Client: What surface does this nanobody cover on ClpS, the Clp protease adapter protein from Nitrospirota?

Target: MTPLLLPDTRIESREDSQIEQIPLYKIIFLNDDVTTMDFVVKILILVFKREKMTAVRLMLDVHHNGSAVVDVMPLEQAEFRQQQTHSMARKAGYPLRCIIEPA

Starting nanobody: EVQLVESGGGLVQAGGSLRLSCVASGINIGNYIDAWYRQPPGNERDWVATIFEDITLYADSVKGRFTVSRDNAKNTLYLQMNSLEPEDTATYYCWDYRHKIWGQGTLVTVSS

In silico complex, binder last:
Amino acid sequence: MTPLLLPDTRIESREDSQIEQIPLYKIIFLNDDVTTMDFVVKILILVFKREKMTAVRLMLDVHHNGSAVVDVMPLEQAEFRQQQTHSMARKAGYPLRCIIEPA
Amino acid sequence: EVQLVESGGGLVQAGGSLRLSCVASGINIGNYIDAWYRQPPGNERDWVATIFEDITLYADSVKGRFTVSRDNAKNTLYLQMNSLEPEDTATYYCWDYRHKIWGQGTLVTVSS
Repeated sequence: MTPLLLPDTRIESREDSQIEQIPLYKIIFLNDDVTTMDFVVKILILVFKREKMTAVRLMLDVHHNGSAVVDVMPLEQAEFRQQQTHSMARKAGYPLRCIIEPA
Repeated sequence: EVQLVESGGGLVQAGGSLRLSCVASGINIGNYIDAWYRQPPGNERDWVATIFEDITLYADSVKGRFTVSRDNAKNTLYLQMNSLEPEDTATYYCWDYRHKIWGQGTLVTVSS
């Protein structure tokens, strides 16, 4: 099936080489007494695309310090990943929480 | 009875080596997470090393000098400690994250 070409719509734009930087937000995992450590590692790998060694280190940081910053990203991405984390945790029966703060 | 029993501690001169063992009974330590912690005299228990599957991680203070390993056939967690310093003096504990149990501890004293 040949793709249908859409009309070329030209949008005038200014040269914005000094465009404001997109604000970044920290995603912070909070420790709790119920969520298993292997579940935290799983989330860090699957949702946050962390390499395994980094995921284990971040999980230990959460465990040892009560919380840890696990990633930094624009707000909309952070909110999506937070929702995904909470949804997966609740389906597994865990109270795992993560919060979002300006970087 | 379910327990972890550490051994191999003792008095050693600075620069020396010790190998600690933690033997599990009543449970199998497997391909989950096991760790060594230590409690210096009068201080809180500090993390030393963790083994998770094929990943090993170390506290900065021991990196390059300590090696954690596991022998599943012997149901034993090991800590090889080289280039010991007086700051390594502590009671060393093993911890199994799956079963959430501590061992009794083994005392390591490093003399200057």

Consultant: A mostly helical patch, where the target's nonpolar M37, V41, M53, V56 and L60 lie among charged D38, K52 and R57 and histidines H63 and H64. Numbering is sequential along each chain, not by an antibody scheme. All structures and binding effects here are computed, not measured.

Client: Does the binder mutation I55N damage binding?

Consultant: It does; predicted binding suffers badly. Binder I55, in CDR2, rests against target K52 and M53, and a polar amide probably suits their greasy stretches poorly. The variant has no reliable pose.

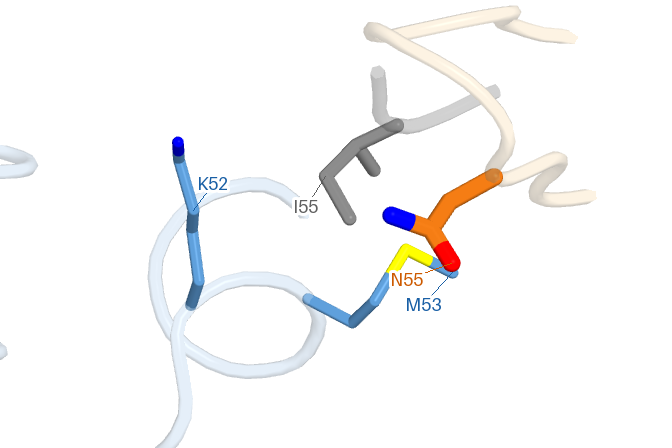
I55N beside target K52 and M53, with old side chain gray, new orange and target residues blue. Each close-up shows one of several predicted models, with close polar atoms joined by dashes; the discussion ignores those that don't recur across predictions.

Client: Is F52V a stronger binder, a weaker one, or no change?

Consultant: Much weaker, by prediction. The binder's CDR2 ring at 52 lies on target V41 and V56. Valine may be too short to cover them, though its placement is uncertain.

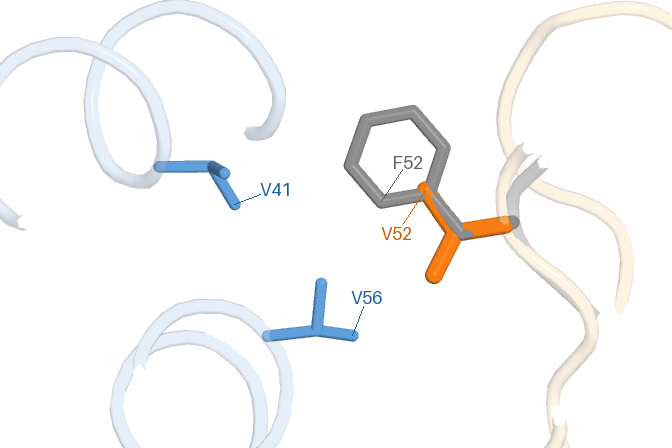
F52V laid onto the parent's pose, near target V41 and V56.

Client: True or false: T50F/F52I boosts affinity.

Consultant: False; predicted affinity goes down. Binder T50, also in CDR2, touches target L60. A ring there could crowd it, while isoleucine removes the ring at 52. No trustworthy pose emerges, and either mutation could be responsible.

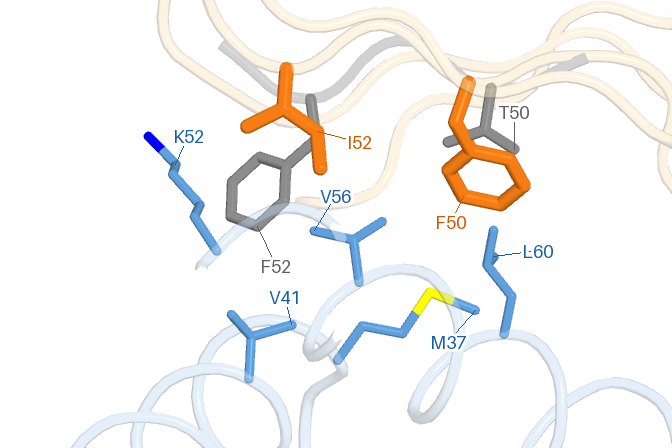
T50F/F52I with target M37, V41, K52, V56 and L60.

Client: How does F52M/L57W change engagement?

Consultant: It weakens modelled engagement. The binder's CDR2 leucine fits against target M53, V56 and R57, where tryptophan may be too bulky, and methionine is floppier than the ring it replaces. The docking is too uncertain to separate these effects.

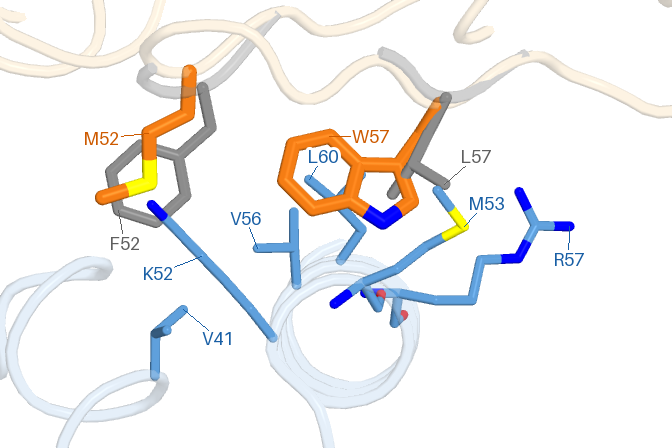
F52M/L57W laid onto the parent's pose, near target V41, K52, M53, V56, R57 and L60.

Client: Does Y32F hurt?

Consultant: It does; computed binding suffers. Binder Y32, in CDR1, hydrogen bonds to target D38's side chain and backbone. The missing hydroxyl may matter in this parent sequence, but there is no dependable pose to check.

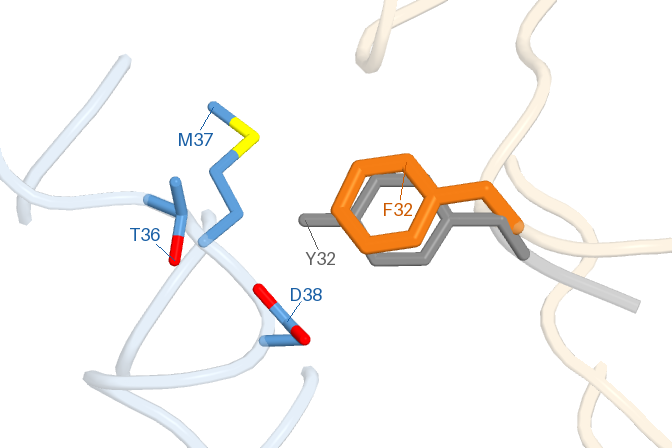
Y32F laid onto the parent's pose, near target T36, M37 and D38.

Client: Where does I55F fall: stronger, weaker or unchanged?

Consultant: Predicted weaker, with no settled pose. Phenylalanine keeps binder position 55 nonpolar, so the spot beside target K52 and M53 seems to care about size or shape too.

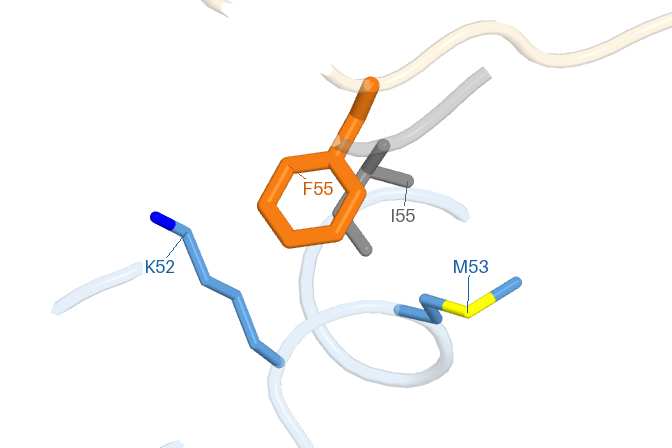
I55F beside target K52 and M53.

Client: Is it true that K100T raises affinity?

Consultant: No; expected affinity drops, and the pose is unresolved. Binder K100, in CDR3, only grazes target D33. Lost charge attraction is conceivable, but so faint a contact explains little.

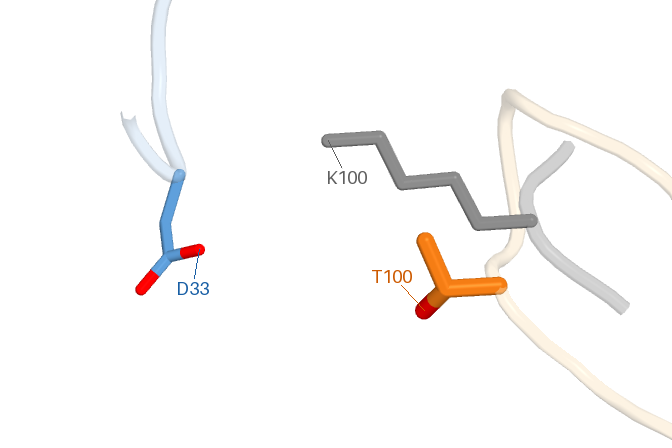
K100T near target D33.

Client: What does F52W/Y97N do to engagement?

Consultant: It weakens it in the prediction. Binder Y97, in CDR3, leans on target M37 and H63. Asparagine offers less surface there, and tryptophan may overfill position 52. Without a credible pose, neither can be singled out.

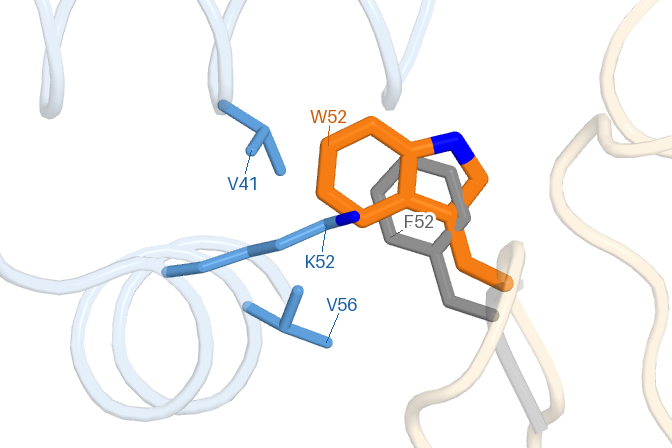
F52W with target V41, K52 and V56.

Client: Is Y58W/Y97I damaging?

Consultant: It is; predicted binding suffers, and no clear pose forms. Binder Y58, in CDR2, bonds to target R57 through its backbone, which tryptophan could also do. Losing the ring at 97 is a plausible cause, though not isolated.

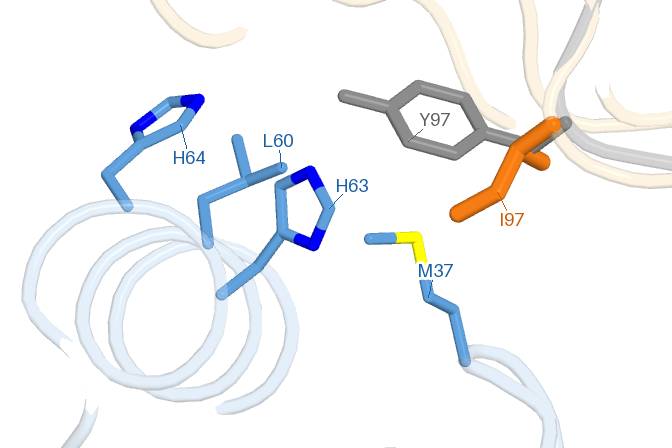
Y97I laid onto the parent's pose, near target M37, L60, H63 and H64.

Client: Stronger, weaker or the same for F52Y/I55V?

Consultant: Predicted stronger, and it becomes the parent sequence. Binder Y52 retains the packing on target V41 and V56 and adds a hydrogen bond to D38. Binder V55 touches target K52 and V56, rather than K52 and M53. The new bond is an appealing explanation, but the mutations share the credit.

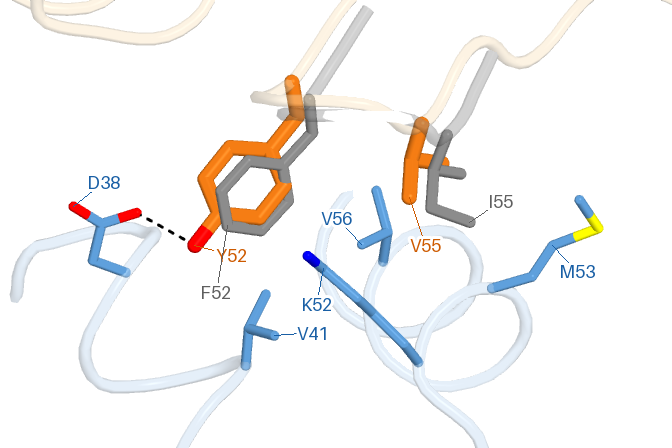
F52Y/I55V with target D38, V41, K52, M53 and V56.

Client: True or false: Y52I/L57S improves affinity.

Consultant: False; computed affinity falls steeply, leaving no convincing pose. Isoleucine gives up the binder's ring and its bond to target D38. Serine probably leaves target M53, V56 and R57 less covered than leucine does.

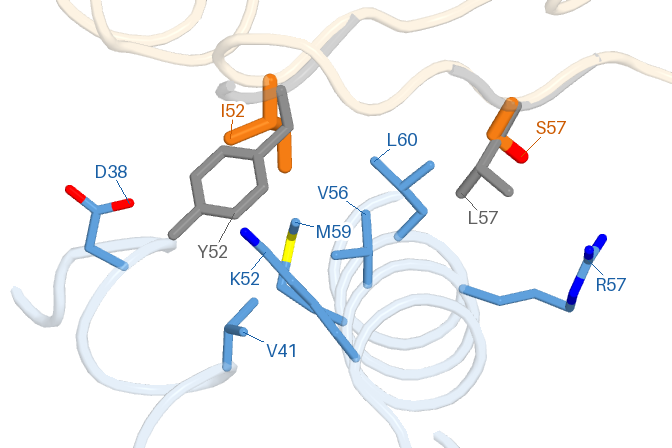
Y52I/L57S laid onto the parent's pose, near target D38, V41, K52, V56, R57, M59 and L60.

Client: How does Y32G/D34L affect engagement?

Consultant: It greatly strengthens predicted engagement, giving a new parent sequence. Binder Y32 by now only brushes target T36, M37 and D38, and neither new CDR1 residue makes lasting contact. Elsewhere, binder R98 gains a salt bridge to target D38, while binder L57 leaves target M53. The benefit may be indirect, through loop shape or the removal of a negative charge.

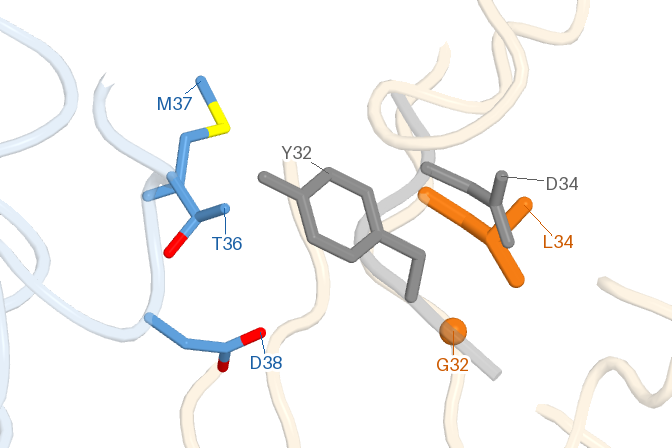
Y32G/D34L with target T36, M37 and D38.

Client: Does Y52F/Y97F harm binding?

Consultant: It does; modelled binding suffers. Binder F97 keeps tyrosine's contacts with target M37, L60 and H63 and adds M59, and binder I33 shifts from target M37 to D38, V41 and M59. Binder F52 touches target K52 and V56 but cannot hydrogen bond to D38, a likely cost, although both hydroxyls go together.

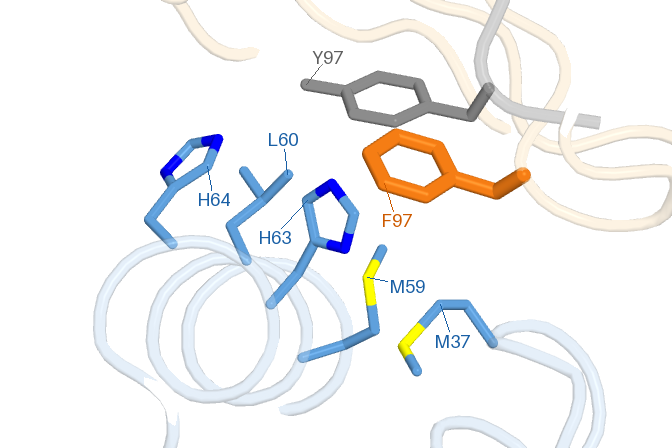
Y97F with target M37, M59, L60, H63 and H64.

Client: Which bin for Y52R: stronger, weaker or no change?

Consultant: Far weaker, as predicted, with no firm pose. Arginine could in principle pair with target D38, but probably replaces the ring on V56 poorly and brings positive charge near target K52.

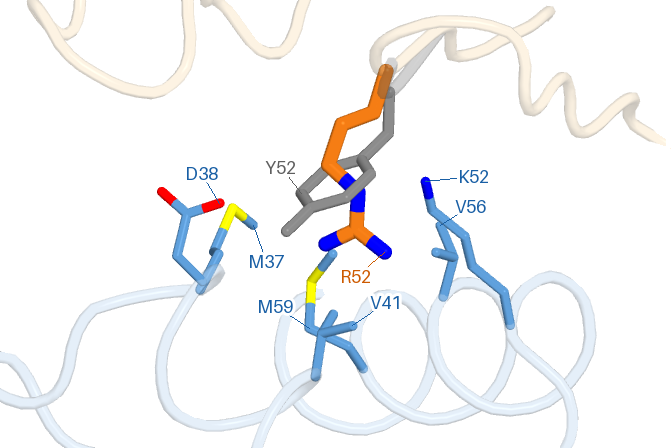
Y52R laid onto the parent's pose, near target M37, D38, V41, K52, V56 and M59.

Client: True or false: I33L lifts affinity.

Consultant: True, predicted affinity goes up, and the mutation joins the parent sequence. Both side chains at this CDR1 position rest on target M37. Leucine may fit it more comfortably, and binder E53 no longer sits close to the like-charged target D38.

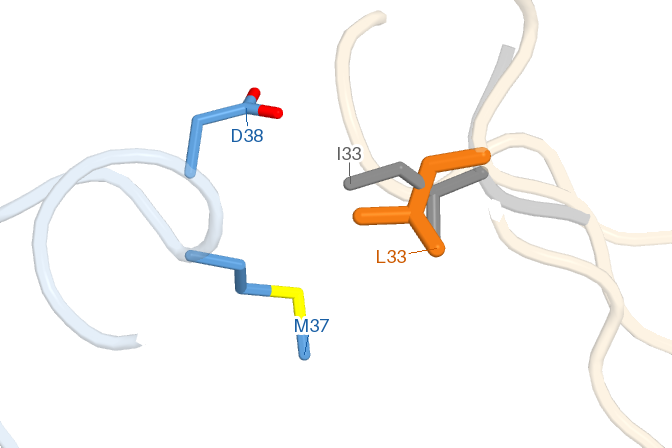
I33L with target M37 and D38.

Client: What happens to engagement with N28S/L33H?

Consultant: It is predicted to weaken. Binder position 28, in CDR1, makes no lasting contact either way. Binder H33 still meets target M37, but is more polar and may suit it less. Binder Y52 gains target M59, binder L57 loses target L60, and binder E53 again approaches target D38.

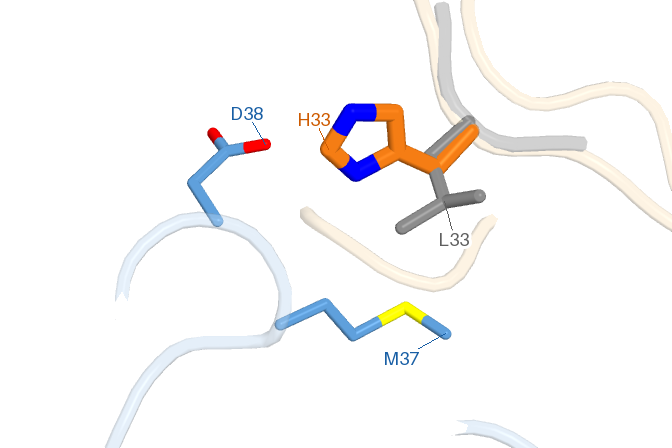
L33H with target M37 and D38.

Client: Does E53D/Y97F impair binding?

Consultant: It does; predicted binding suffers greatly. Binder D53, in CDR2, keeps the salt bridge to target K52 but loses glutamate's packing against it. Binder F97 touches the same residues as tyrosine, and binder L57 trades target L60 for M53. With new contacts also appearing at target M59 and D33, these shifts hardly explain so large a drop.

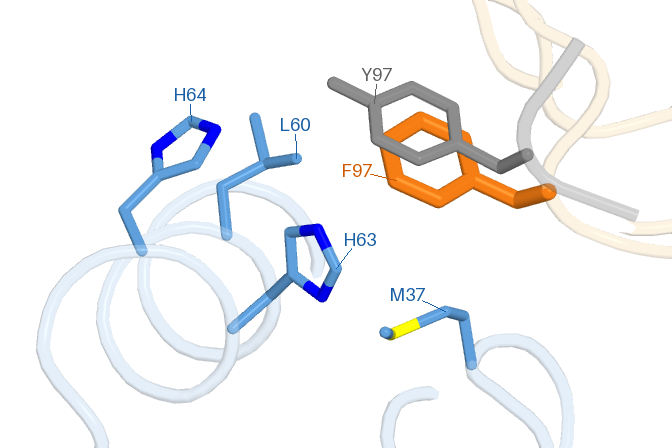
Y97F with target M37, L60, H63 and H64.

Client: Which design comes out best overall?

Consultant: The one carrying Y32G/I33L/D34L/F52Y/I55V, which has a confidently modelled interface and is predicted to bind far better than the start.

Its sequence: EVQLVESGGGLVQAGGSLRLSCVASGINIGNGLLAWYRQPPGNERDWVATIYEDVTLYADSVKGRFTVSRDNAKNTLYLQMNSLEPEDTATYYCWDYRHKIWGQGTLVTVSS

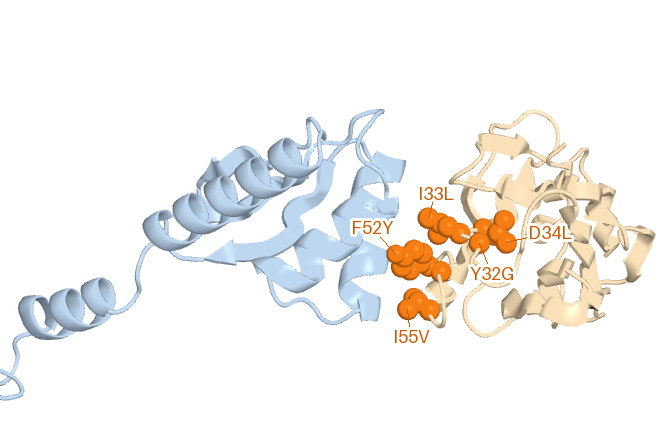
The final complex, target pale blue and binder pale orange, with side chains that differ from the start as orange spheres.

Client: So what does this target want from a binder?

Consultant: The predictions favor nonpolar cover for its helices, edged with partners for its charges. On the binder, that means tyrosine at 52, covering target V41 and V56 while bonding to D38, and modest aliphatic side chains: leucine at 33 on target M37, valine at 55 on K52, M53 and V56, and leucine at 57 on V56, R57 and L60. Binder Y97 spans target M37, L60 and H63. Binder E53 and D54 pair with target K52, and binder R98 with target D38. The unmutated framework residues Y37 and W47 meet target H64.

The predictions disfavor valine or arginine at binder position 52, asparagine or phenylalanine at 55, and threonine at 100. Every replacement of binder T50, E53, L57 or Y97 also fares worse, but always alongside another mutation, so keeping those is the less certain advice.